The starting design is a 92-residue minibinder that lays a three-stranded sheet against Fe(2+) transport protein A from Escherichia coli O157:H7.

Target sequence: MQYTPDTAWKITGFSREISPAYRQKLLSLGMLPGSSFNVVRVAPLGDPIHIETRRVSLVLRKKDLALLEVEAVSC

Starting design: SIDYEKIKKELRKELKDVAHDEDKAEDKGEEVAKKILEKQVGDKNILLGVAVEVEKLKNGRVRLRFAGFILLKKTRALVAEFKFEIEIPIPN

At the center, binder Phe69 rests among target Arg41, Ala43, Pro48, Ile49, His50 and Val59. Binder Ala67 and Lys83 cover the target's Pro44–Leu45 loop, while Glu26 and Glu30, on the binder's second helix, pair with target Arg61. All structures and outcomes here are computed, with no experimental measurement behind them.

## Mutant 1: E26I, V50T

E26I removes salt bridges to target Arg61 and Lys63, and V50T alters a first-strand residue grazing target Pro48 and Arg61. The pair is expected to hurt, so the parent sequence stands. No reliable pose emerges, possibly because of the lost charge pairing.

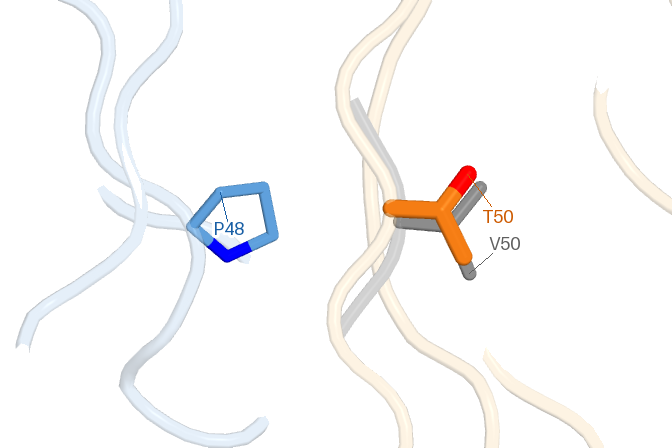
V50T near target Pro48, with the old side chain gray, the new one orange and target residues blue. These views use one predicted model apiece and draw its polar contacts as dashes; some don't hold up in repeat predictions, and the text doesn't count them.

## Mutant 2: F69N, F82L

F69N replaces the central ring on the second strand, and F82L changes a third-strand residue that skims target Pro44. The calculation strongly disfavors this mutant and cannot place it confidently. A small polar amide probably covers the largely nonpolar central patch poorly.

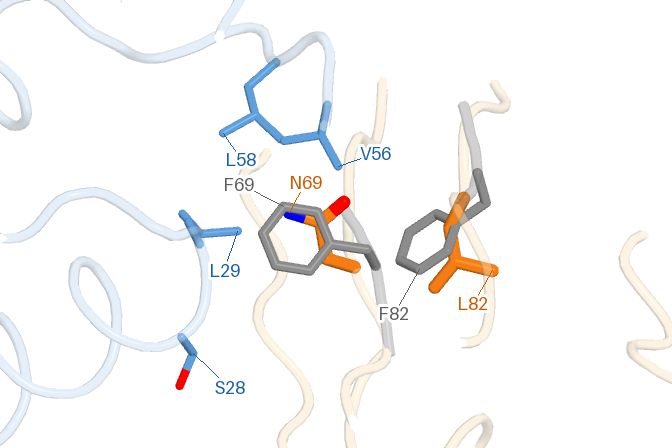
F69N and F82L, with the old binder overlaid on the new pose, near target Ser28, Leu29, Val56 and Leu58.

## Mutant 3: E30F, G68W

E30F gives up a salt bridge to target Arg61, while G68W enlarges a second-strand glycine close to target Ala43, Pro44 and Pro48. The mutant underperforms in silico. Phe30 lies against Arg61 without complementing its charge, Trp68 only brushes Pro48, and binder Lys83 leaves the target loop. These losses may outweigh gains such as a salt bridge from binder Asp27 to target Lys63.

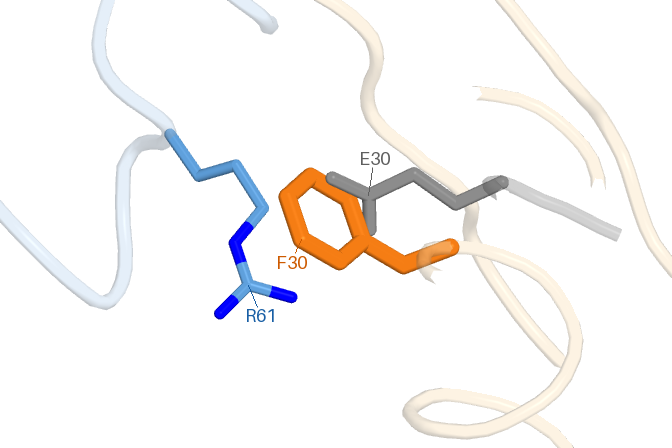
E30F beside target Arg61.

## Mutant 4: G49I, V52Q

Both replacements fall on the first strand, where Gly49 sits loosely over target Pro48 and Val59, and Val52 just reaches target Arg61. They are expected to hurt badly. The pose is uncertain, so crowding by the branched isoleucine is only a guess.

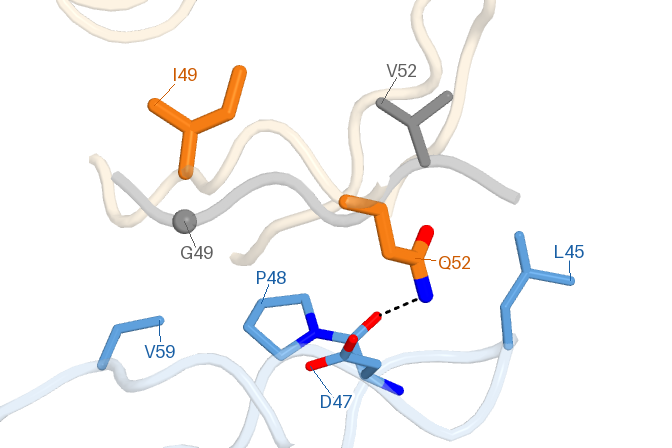
V52Q and G49I with target Leu45, Asp47, Pro48 and Val59.

## Mutant 5: G49A, F69L

G49A adds a methyl group where glycine hardly meets target Pro48 and Val59, and F69L makes the central residue aliphatic. The calculation favors this mutant, which becomes the parent sequence. Ala49 now sits against both residues, Leu69 keeps the ring's partners, and binder Leu71 also reaches Val59. A snugger nonpolar fit is the likely reason, though neither replacement is tested alone.

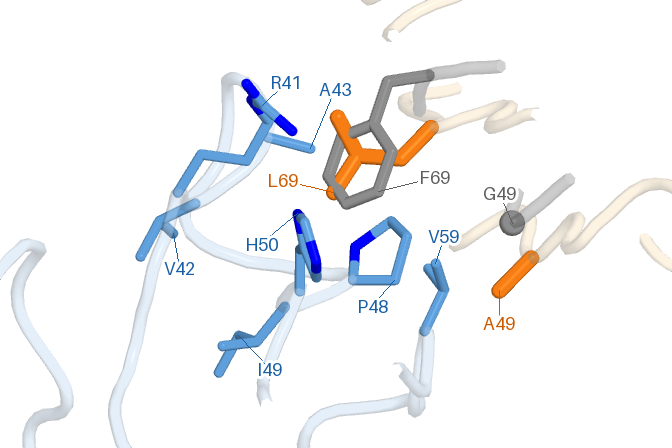
F69L and G49A among target Arg41, Ala43, Pro48, Ile49, His50 and Val59.

## Mutant 6: A49V, V50K

A49V branches the side chain facing target Pro48 and Val59, and V50K puts a positive charge where valine grazes target Pro48 and Arg61. The mutant underperforms severely in silico and has no dependable pose. Branching close to the backbone or repulsion from Arg61 could be responsible.

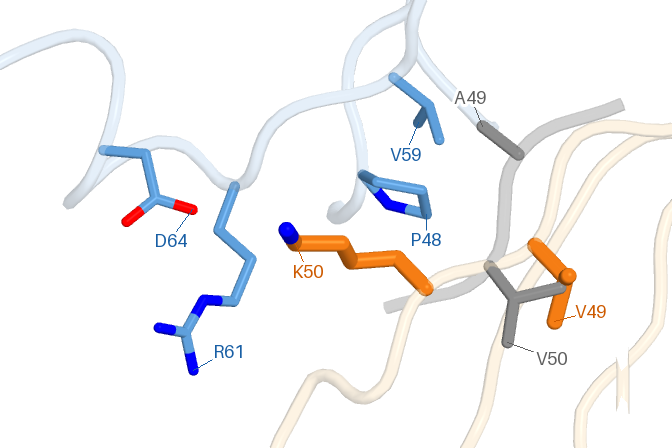
V50K and A49V, with the old binder overlaid on the new pose, near target Pro48, Val59, Arg61 and Asp64.

## Mutant 7: E26K, A51G

E26K reverses a helix charge now only loosely touching target Arg61, and A51G removes a first-strand methyl lying against target Asp47 and Arg61. The pair is heavily disfavored by the calculation. With no trustworthy pose, both repulsion from Arg61 and a loosened strand remain plausible.

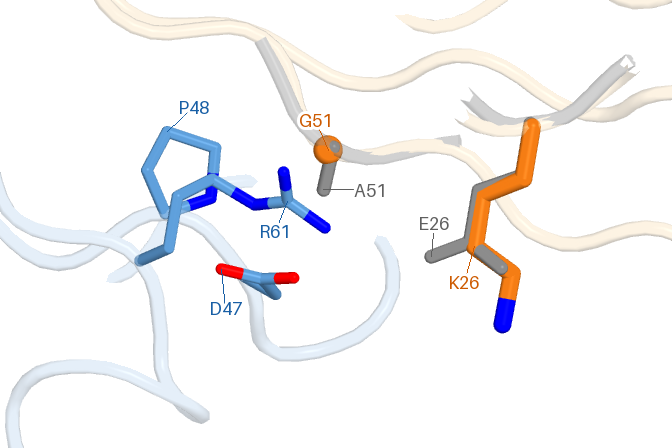
A51G and E26K with target Asp47, Pro48 and Arg61.

## Mutant 8: L47N, A67S, K83Y

Each strand takes one replacement. Binder Leu47 contacts target Ser57 and Val59, Ala67 meets target Leu45, and Lys83 lies along target Pro44 and Leu45. The combination is expected to help and becomes the parent sequence.

Asn47 hydrogen-bonds to the target backbone at Ser57, Ser67 does so at Leu45 and Asp47, and Tyr83 covers Pro44 and Leu45. The backbone of binder Val50 also gains a hydrogen bond to target Arg61. The benefit could come from these bonds or from a flat ring suiting the nonpolar loop.

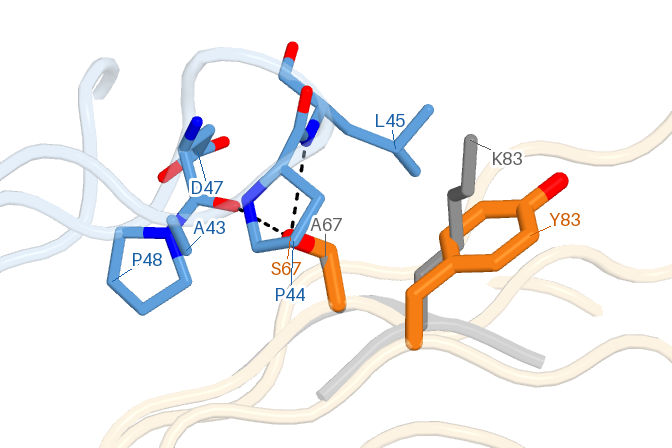
A67S and K83Y against target Ala43, Pro44, Leu45, Asp47 and Pro48.

## Mutant 9: N47S, L71S

N47S shortens the residue bonded to target Ser57, and L71S replaces a second-strand leucine touching target His50 and Val59. In silico the result is about level, and the parent sequence stays. Ser47 bonds to the Val59 backbone, Ser71 keeps His50, and binder Lys73 forms a backbone hydrogen bond with Ser57, perhaps offsetting the lost nonpolar contact.

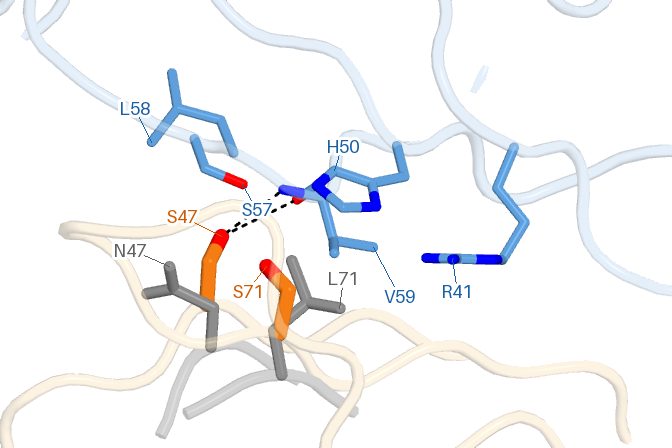
L71S and N47S with target Arg41, His50, Ser57, Leu58 and Val59.

## Mutant 10: A51G, I90V

A51G again removes the methyl facing target Asp47 and Arg61, now alongside I90V in a loop with no lasting target contact. The calculation shows no real preference, and neither is kept. Gly51 makes only faint contact, while binder Glu26 and Asp27 gain salt bridges. This points toward E26K as the problem in mutant 7, although the parent sequence has since changed.

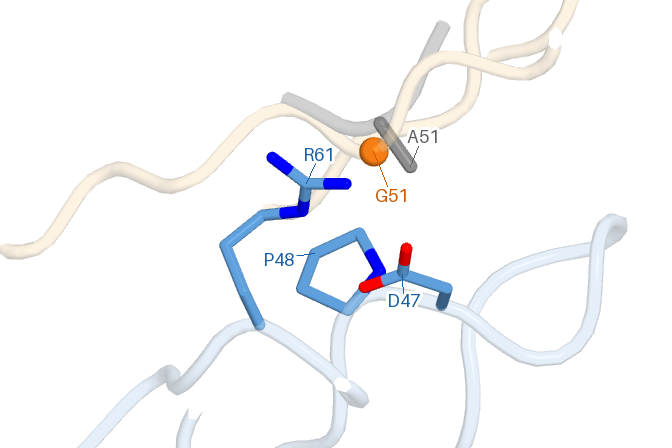
A51G near target Asp47, Pro48 and Arg61.

## Mutant 11: E30I, L69V, R76T

E30I removes a salt bridge to target Arg61, L69V shortens the central residue, and R76T replaces a loop arginine that bonds to the backbone of target Arg55 and lies along Val56 and Ser57. Together they are expected to hurt greatly. Ile30 scarcely reaches Arg61, Val69 retains only target Arg41 and Val59, and Thr76 keeps only Ser57. Thinner contact at any of these sites could explain it.

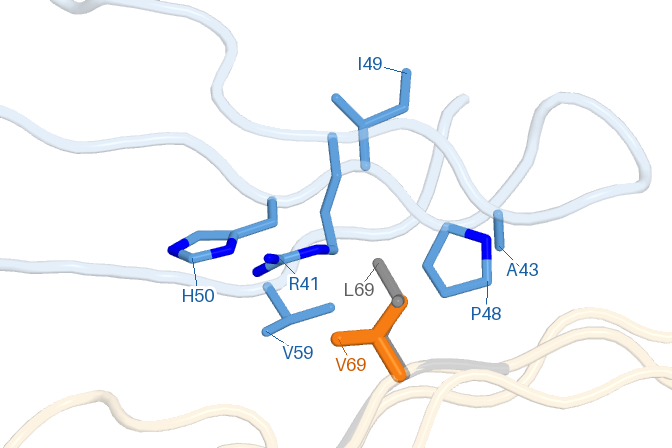
L69V among target Arg41, Ala43, Pro48, Ile49, His50 and Val59.

## Mutant 12: N47E, A49L

N47E changes the hydrogen-bond partner of target Ser57, and A49L enlarges the residue over target Pro48 and Val59. Little change is expected, so the parent sequence is retained. Leu49 extends to target Leu60 and Arg61, and Glu47 rests on Val59, but binder Val50 loses its bond to Arg61. Since leucine fits, any trouble with valine or isoleucine here may reflect their beta-branching more than their size.

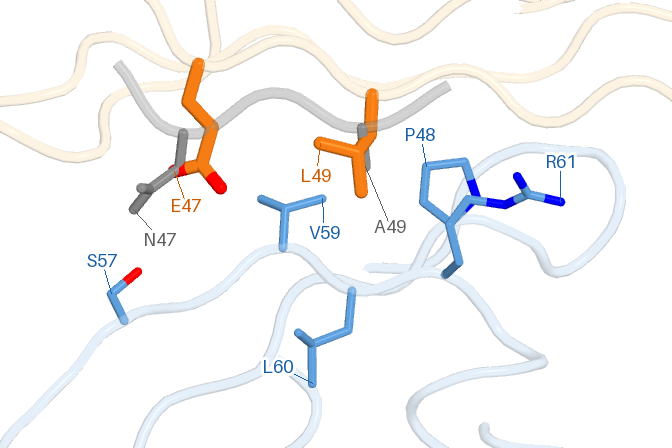
A49L and N47E with target Pro48, Ser57, Val59, Leu60 and Arg61.

## Mutant 13: E53V, R65F, L71M

E53V and R65F make nonpolar two charged strand residues touching target Leu45, while L71M alters the contact with target His50 and Val59. This mutant underperforms by a wide margin in silico. The binder docks differently, with Val53 and Phe65 on target Pro48 and Val59 and Met71 largely disengaged. The added hydrophobic patch may compete with the original binding surface.

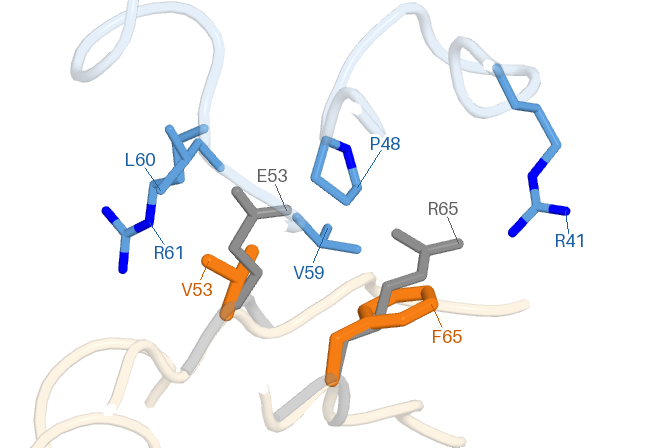
E53V and R65F, with the old binder overlaid on the new pose, near target Arg41, Pro48, Val59, Leu60 and Arg61.

## Mutant 14: N47L, S67A

These replacements restore the starting residues where asparagine and serine bond to the target backbone at Ser57, Leu45 and Asp47. The calculation finds them roughly neutral, leaving the parent sequence in place. Leu47 makes little contact, and Ala67 settles against target Pro44 and Leu45. Because only K83Y separates this design from mutant 5, the tyrosine probably supplies most of mutant 8's gain.

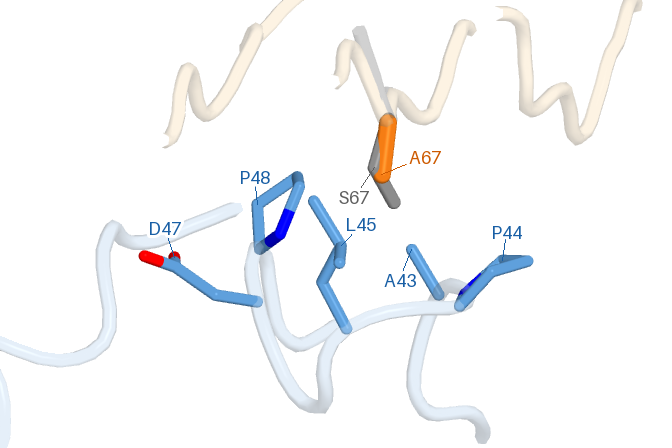
S67A beside target Ala43, Pro44, Leu45, Asp47 and Pro48.

## Mutant 15: L69I, Y83W

L69I reshapes the side chain in the central patch, and Y83W enlarges the ring over target Pro44 and Leu45. The mutant slightly outperforms in silico and becomes the parent sequence. Trp83 keeps both partners, while Ile69 holds target Arg41, Ala43, Ile49 and Val59 but loses Pro48 and His50. The contacts do not explain the small gain.

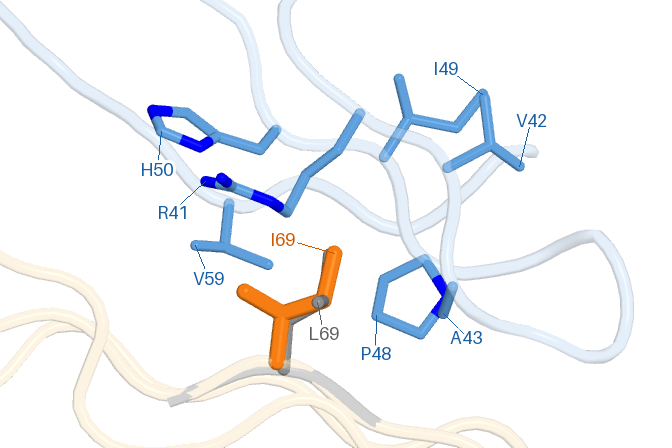
L69I among target Arg41, Ala43, Pro48, Ile49, His50 and Val59.

## Mutant 16: A51E, R76F

A51E puts an acid where alanine meets target Asp47 and Arg61, and R76F replaces the arginine running along target Arg55, Val56 and Ser57. The calculation strongly disfavors the pair, and the parent sequence stands. Glu51 sits close to the like-charged Asp47, Phe76 stays in contact but cannot bond to the Arg55 backbone, and binder Asn47 loses its bond to Ser57. Repulsion and lost hydrogen bonding may both contribute.

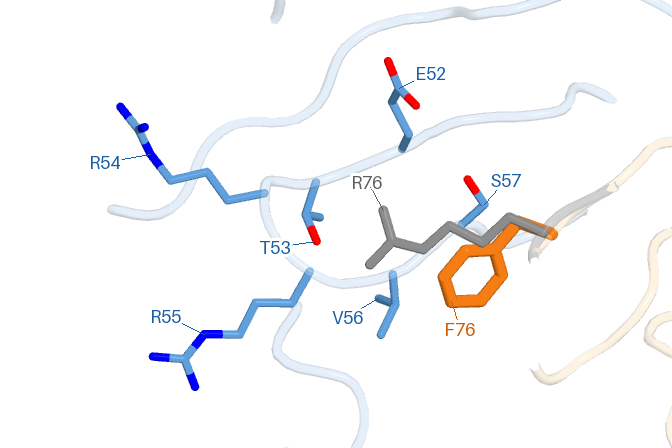
R76F beside target Glu52, Thr53, Arg54, Arg55, Val56 and Ser57.

## The resulting design

Mutant 15 is the best overall. It carries L47N, G49A, A67S, F69I and K83W, and far outperforms the starting design in silico, with a confidently predicted interface.

Final sequence: SIDYEKIKKELRKELKDVAHDEDKAEDKGEEVAKKILEKQVGDKNINLAVAVEVEKLKNGRVRLRFSGIILLKKTRALVAEFWFEIEIPIPN

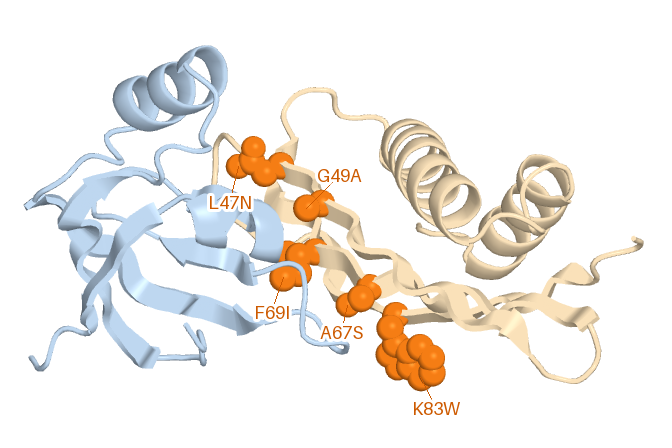
The whole final complex, with the target pale blue, the binder pale orange and side chains that differ from the start as orange spheres.

Because replacements come in groups, the preferences of single positions are inferred. The predictions favor a nonpolar core: isoleucine or leucine at binder position 69, alanine at 49 over target Pro48 and Val59 (leucine is tolerated), and tryptophan or tyrosine at 83 over target Pro44 and Leu45. Around that core they favor acids at binder 26 and 30 near target Arg61, a small residue at 51, and arginine at 76 to reach the target backbone. Binder positions 47, 67 and 71 accept either polar or nonpolar residues in the combinations tried.

The disfavored mutants suggest avoiding asparagine or valine at binder 69, beta-branching at 49, added positive charge near target Arg61, negative charge beside target Asp47, and new hydrophobic surface at binder 53 and 65 that could shift the pose.